A lone methionine lies among the isoleucines and polar side chains of this binding site, a surface of helix, strand and loop on a bacterial DUF493 domain-containing protein. The binder is a nanobody. Every structure and change in binding here is a prediction, not a measurement.

Target: MSNENDTQPFCHRKPDIEYPCEWEYRVIGTDQQALIAAIEQACASKNPDINLSNVSSKGKYVSMNVTVTVENEAIRNDIFNQLQQNEAVKMVI

Starting nanobody: QLQLVESGGGLVQAGGSMRLSCAASRNVDISNWGWHRQAPGKQRELVAKIYDFGTLYADSVKGRFTISRDNTKNTVYLQMNSLKVEDTAVYYCAARDRVDKAYYWGQGTQVTVSS

Numbering runs sequentially along each chain, not by an antibody scheme. Each trial alters the parent sequence, the best design so far, and replacements carry forward only where stated.

## Trial 1

What does F53L do in the binder's CDR2?

Prediction: The modelled interaction gets much weaker. F53 rests against target I36, I50, N51, L52 and M64, and its backbone hydrogen-bonds to Q32. The leucine variant has no reliable pose, suggesting that this mostly hydrophobic patch prefers a broad ring.

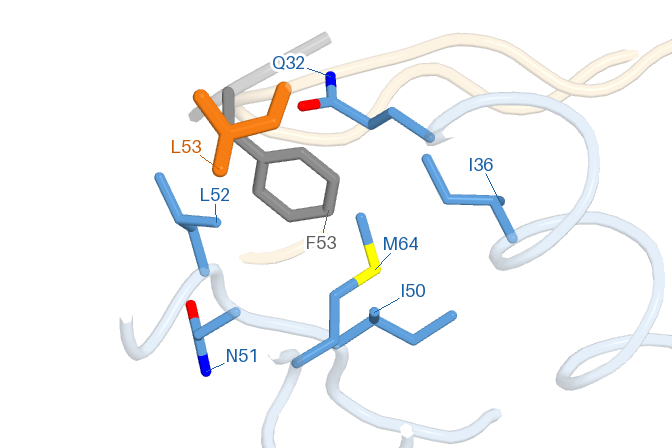
F53L, old side chain gray and new orange, with target Q32, I36, I50, N51, L52 and M64 in blue. Dashes in these pictures mark polar contacts in a single prediction; the description keeps to bonds found in a majority of the models.

## Trial 2

How does F53M compare?

Prediction: It is inferior by the score and cannot be placed with confidence. Methionine is hydrophobic, but its flexible chain probably imitates a flat ring poorly.

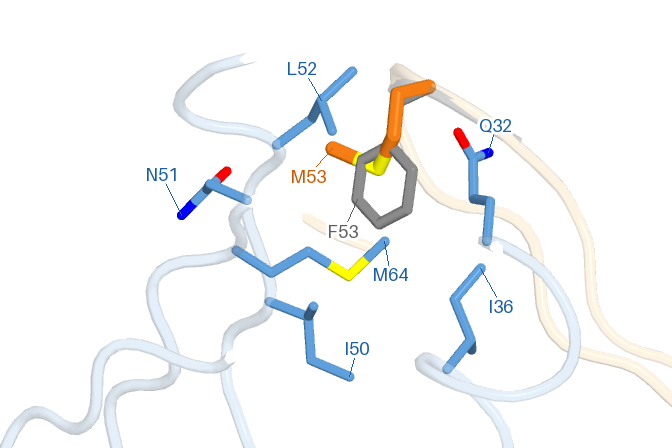
F53M laid onto the parent's pose, with target Q32, I36, I50, N51, L52 and M64.

## Trial 3

What happens when F53V joins Y103L in CDR3?

Prediction: The design is less likely to bind, by the model. Valine keeps the phenylalanine's partners, and leucine, like tyrosine, touches target N47. Smaller side chains may cover these surfaces less fully, but neither replacement is isolated.

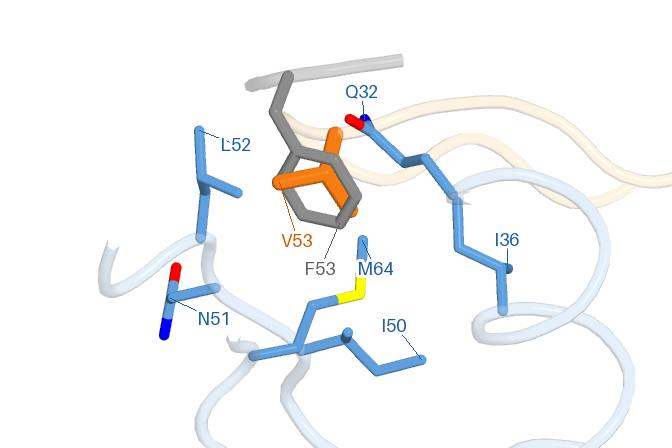
F53V with target Q32, I36, I50, N51, L52 and M64.

## Trial 4

What follows from T55L in CDR2?

Prediction: The modelled interaction weakens. Either residue hydrogen-bonds to target Q33 through its backbone, so leucine adds no contact. Elsewhere, binder N32 loses its hydrogen bond to the target's P48 backbone, and binder R96 its salt bridge with target E22.

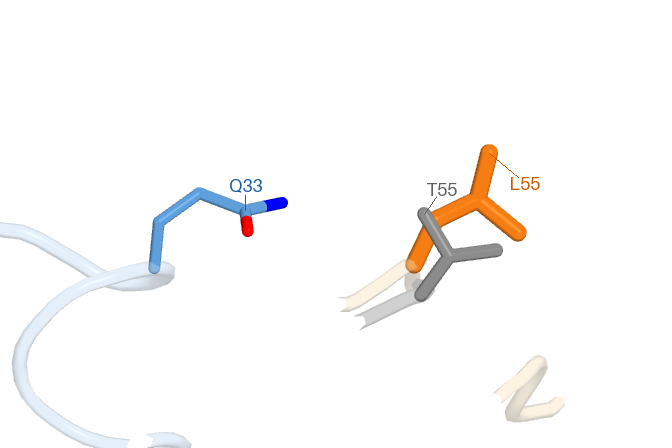
T55L beside target Q33.

## Trial 5

How do N32P in CDR1 and D52T in CDR2 fare together?

Prediction: The pair is inferior by the score. Position 52 only grazes target N51, before and after. Proline cannot donate asparagine's hydrogen bond to the target's P48 backbone, a plausible cost, though the two effects are not separated.

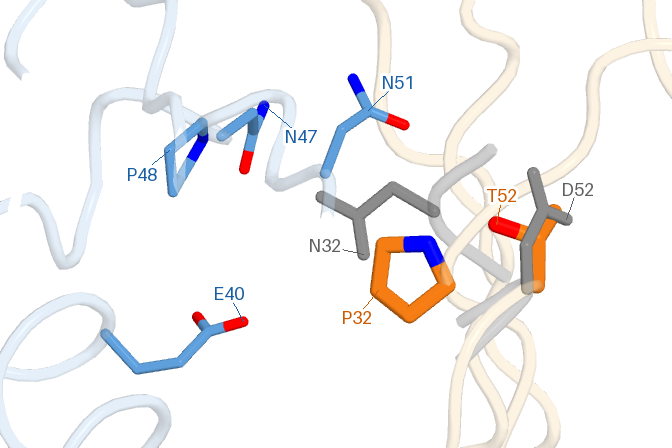
N32P and D52T with target E40, N47, P48 and N51.

## Trial 6

What about D52E with R96D in CDR3?

Prediction: Binding is far less likely, by the model, and no dependable pose emerges. R96 pairs with target E22, hydrogen-bonds to the N47 backbone and lies against D49. Aspartate may be repelled by those two acids, although D52E could contribute.

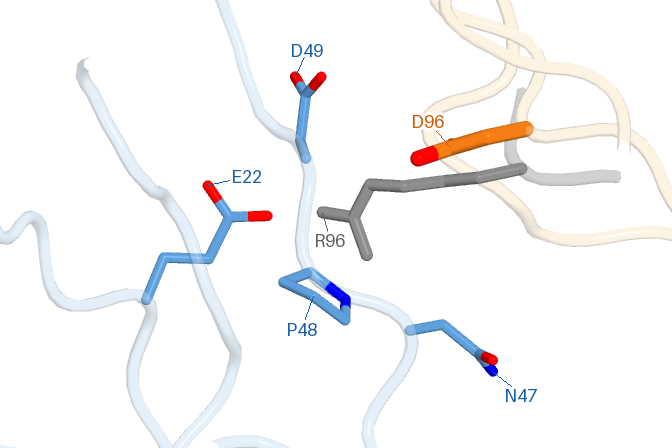
R96D with target E22, N47, P48 and D49.

## Trial 7

What is the effect of Y103F?

Prediction: The modelled interaction is about the same. Both rings lean on target N47, so the hydroxyl appears dispensable. The parent sequence stays.

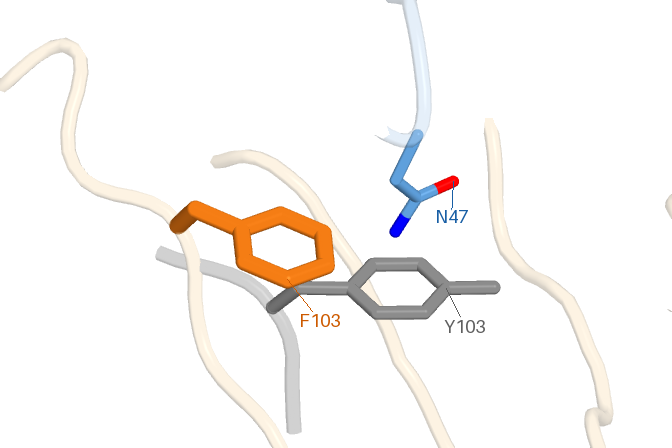
Y103F beside target N47.

## Trial 8

How does T55Y fare?

Prediction: It is roughly level by the score and is not kept. The backbone bond to target Q33 persists, and the ring finds no new partner. Binder R96 again loses target E22, hinting that this salt bridge is not decisive.

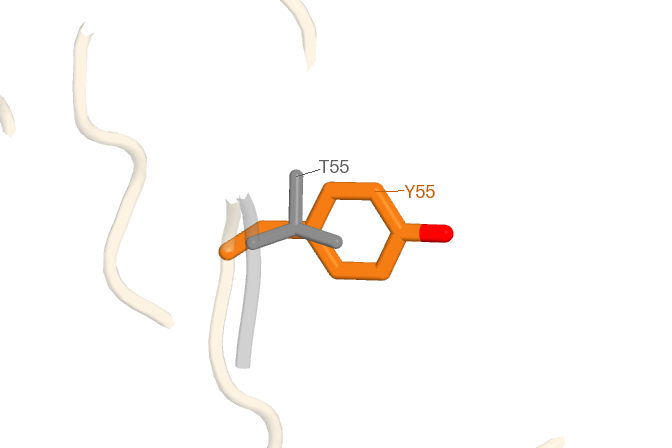
T55Y, with no target residue near enough to draw.

## Trial 9

What does S31M do in CDR1?

Prediction: The design is less likely to bind, by the model. A hydrogen bond to target D49 gives way to nonpolar packing, probably a poor match for a carboxylate. Binder N32, R96 and R98 also lose polar contacts.

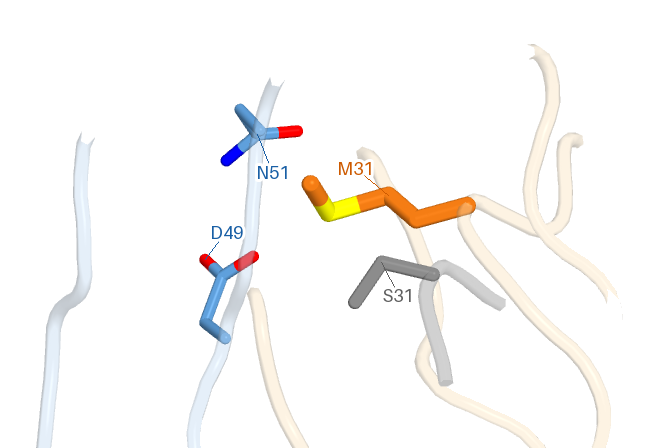
S31M with target D49 and N51.

## Trial 10

What follows from Y103E?

Prediction: The modelled interaction gets stronger, and Y103E enters the parent sequence. Where tyrosine rests on target N47, glutamate only brushes K46, N47 and T69, though its charge may suit the lysine. The gain could also be indirect: binder N32 switches its backbone partner from target P48 to I50, binder L46 meets target E40, and binder K49 hydrogen-bonds to target N47.

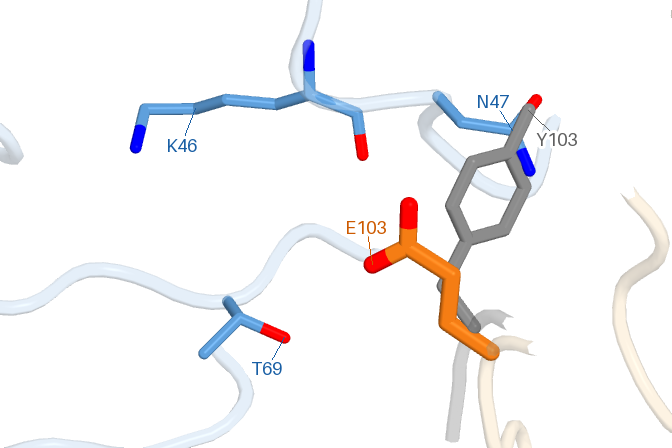
Y103E, the old binder laid onto the new pose, with target K46, N47 and T69.

## Trial 11

What happens with R96G?

Prediction: It is far inferior by the score, with no trustworthy pose. Glycine removes the side chain that reaches target E22, N47 and D49, and may also loosen CDR3.

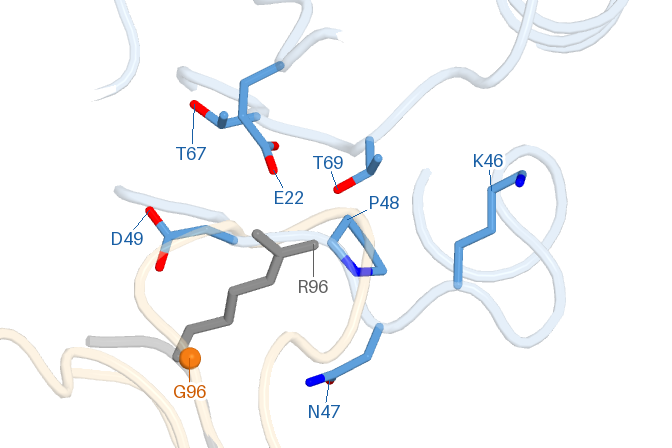
R96G laid onto the parent's pose, with target E22, K46, N47, P48, D49, T67 and T69.

## Trial 12

How do N32W and R96N act together?

Prediction: The modelled interaction becomes much weaker, and the pose uncertain. N32 fits against target D49 and bonds to the I50 backbone, where tryptophan may be too bulky. Arginine is lost too, so the cause is unresolved.

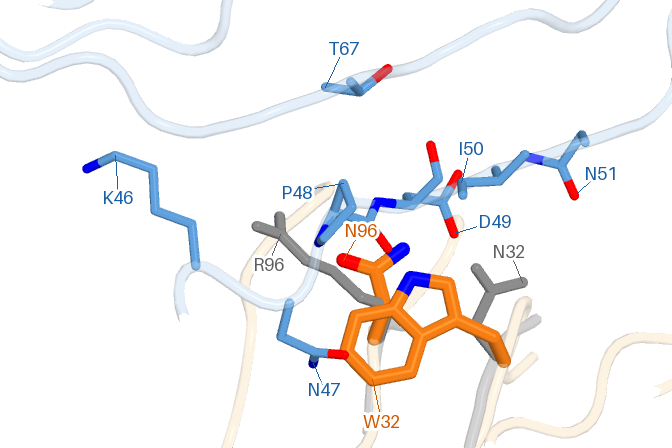
R96N and N32W laid onto the parent's pose, with target K46, N47, P48, D49, I50, N51 and T67.

## Trial 13

What does R96Y do?

Prediction: The design is much less likely to bind, by the model. Of arginine's target partners, tyrosine keeps only N47. The pose shifts, parting binder N32 from target I50 and binder L46 from target E40, perhaps to accommodate the ring.

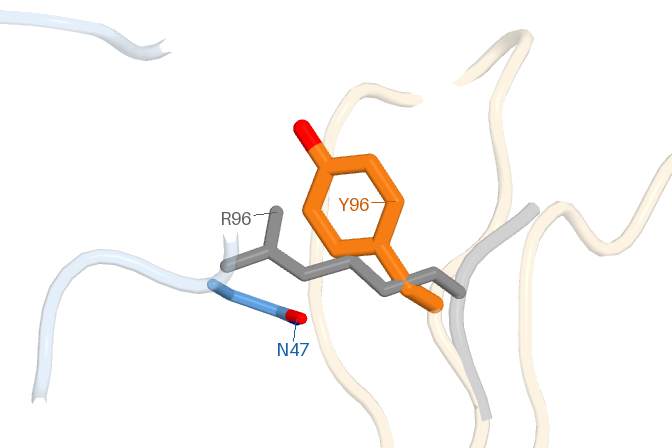
R96Y, the old binder laid onto the new pose, with target N47.

## Trial 14

What about D100K with E103S, both in CDR3?

Prediction: The pair is inferior by the score. Neither residue at 100 holds a lasting target contact. Serine gains hydrogen bonds to target N47, but binder N32 and R96 lose theirs to the target backbone. Those losses, or the more positive charge, may outweigh the local gain.

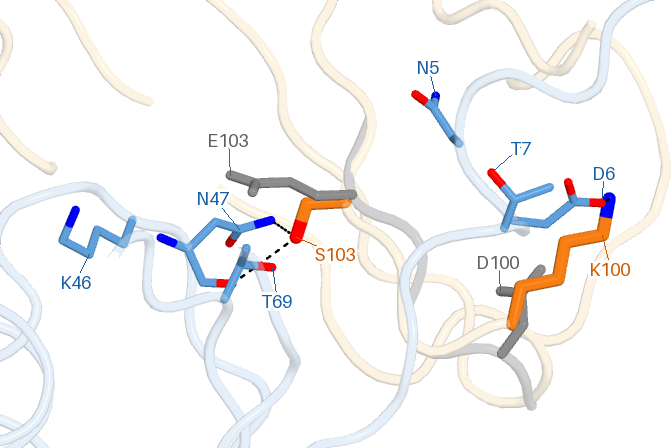
E103S and D100K with target N5, D6, T7, K46, N47 and T69.

## Trial 15

How does N32V fare?

Prediction: The modelled interaction weakens greatly. Asparagine engages target D49 and the I50 backbone, whereas valine makes no stable contact and the binder shifts. An exposed backbone likely needs a polar partner here.

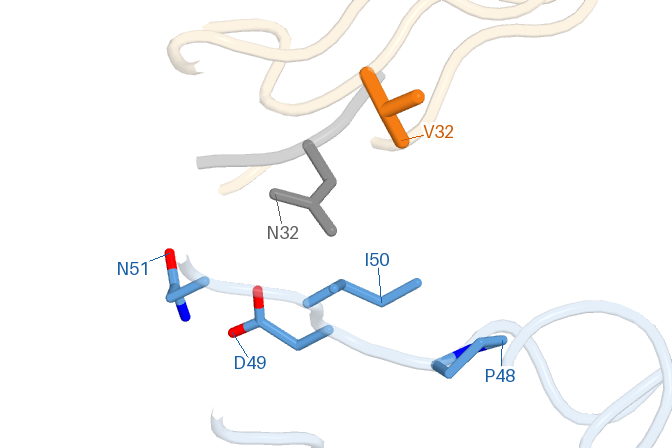
N32V with target P48, D49, I50 and N51.

## Trial 16

What results from F53Y with D100E?

Prediction: Binding is far less likely, by the model, and no convincing pose is found. D100 has no steady partner, so suspicion falls on the hydroxyl added at the hydrophobic patch around target I36 and M64. The pairing leaves this unproven.

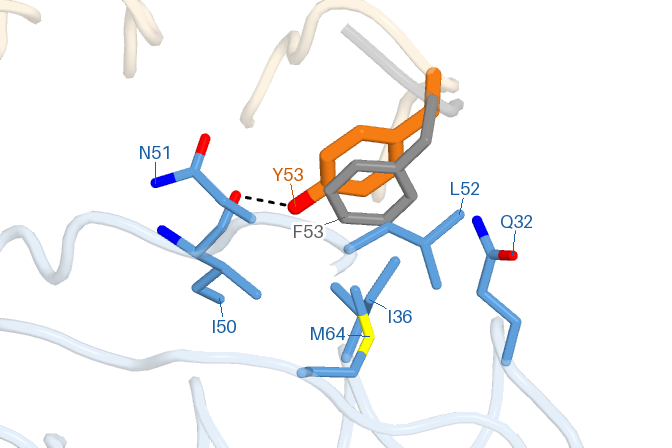
F53Y with target Q32, I36, I50, N51, L52 and M64.

## Trial 17

What results from R96P with D100T?

Prediction: The design is superior by the score, and both replacements join the parent sequence. Proline gives up arginine's bonds to target E22 and N47 but stays against D49, while threonine just grazes E22. Binder N32 gains hydrogen bonds to target N47 and D49 and packing against I50. Proline may hold CDR3 in a shape that glycine and tyrosine do not, but its share cannot be separated from threonine's.

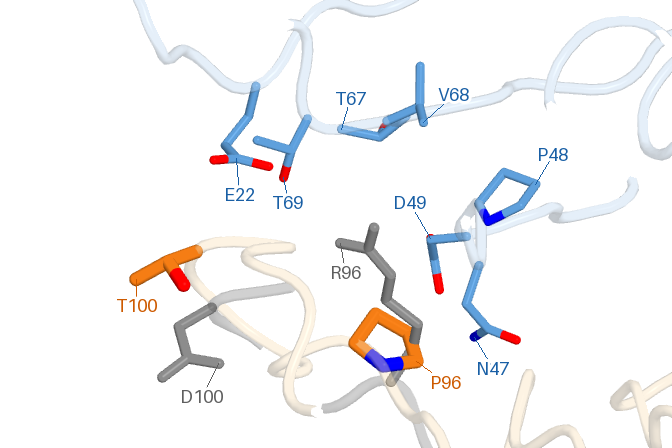
R96P and D100T with target E22, N47, P48, D49, T67, V68 and T69.

## Trial 18

What does K49N do in CDR2?

Prediction: The modelled interaction gets far weaker, leaving no reliable pose. K49 forms a salt bridge with target E40 and hydrogen-bonds to the P48 backbone. Short, neutral asparagine cannot form that bridge and probably cannot reach both partners.

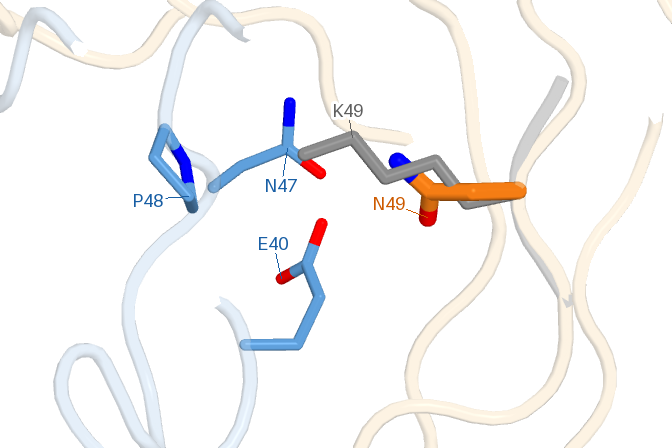
K49N laid onto the parent's pose, with target E40, N47 and P48.

## What the target wants

The best design carries R96P, D100T and Y103E, and is far superior to the start by the score, with a confidently predicted interface.

Final nanobody: QLQLVESGGGLVQAGGSMRLSCAASRNVDISNWGWHRQAPGKQRELVAKIYDFGTLYADSVKGRFTISRDNTKNTVYLQMNSLKVEDTAVYYCAAPDRVTKAEYWGQGTQVTVSS

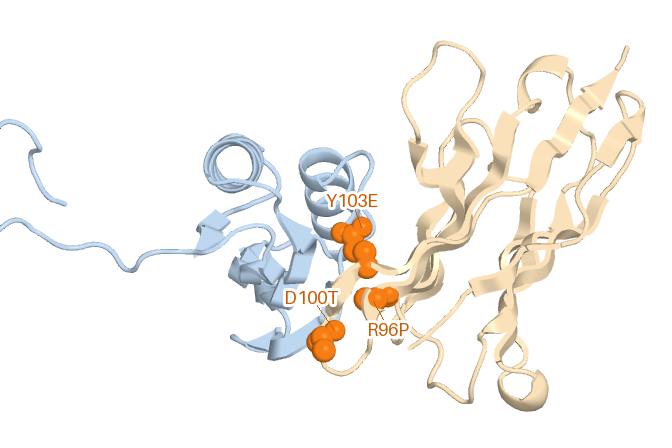
The final complex, target pale blue and binder pale orange, with side chains that differ from the start as orange spheres.

The predictions favor phenylalanine at binder position 53, covering target I36, I50, L52 and M64, with binder Y51 and L56 packing alongside. They favor a long, positive lysine at 49 for target E40, and a small, polar asparagine at 32 for target D49 and the neighboring backbone.

In CDR3, they favor glutamate at 103 beside target K46 and N47, and proline at 96 together with threonine at 100. In that setting binder K101 pairs with target D49, and framework H36, R44 and W105 meet the target's S45 to N47 loop, though none of these positions is varied.

The predictions advise against aliphatic side chains at 53, nonpolar ones at 32, methionine at 31, leucine at 55, glycine or tyrosine at 96, and a short, neutral side chain at 49.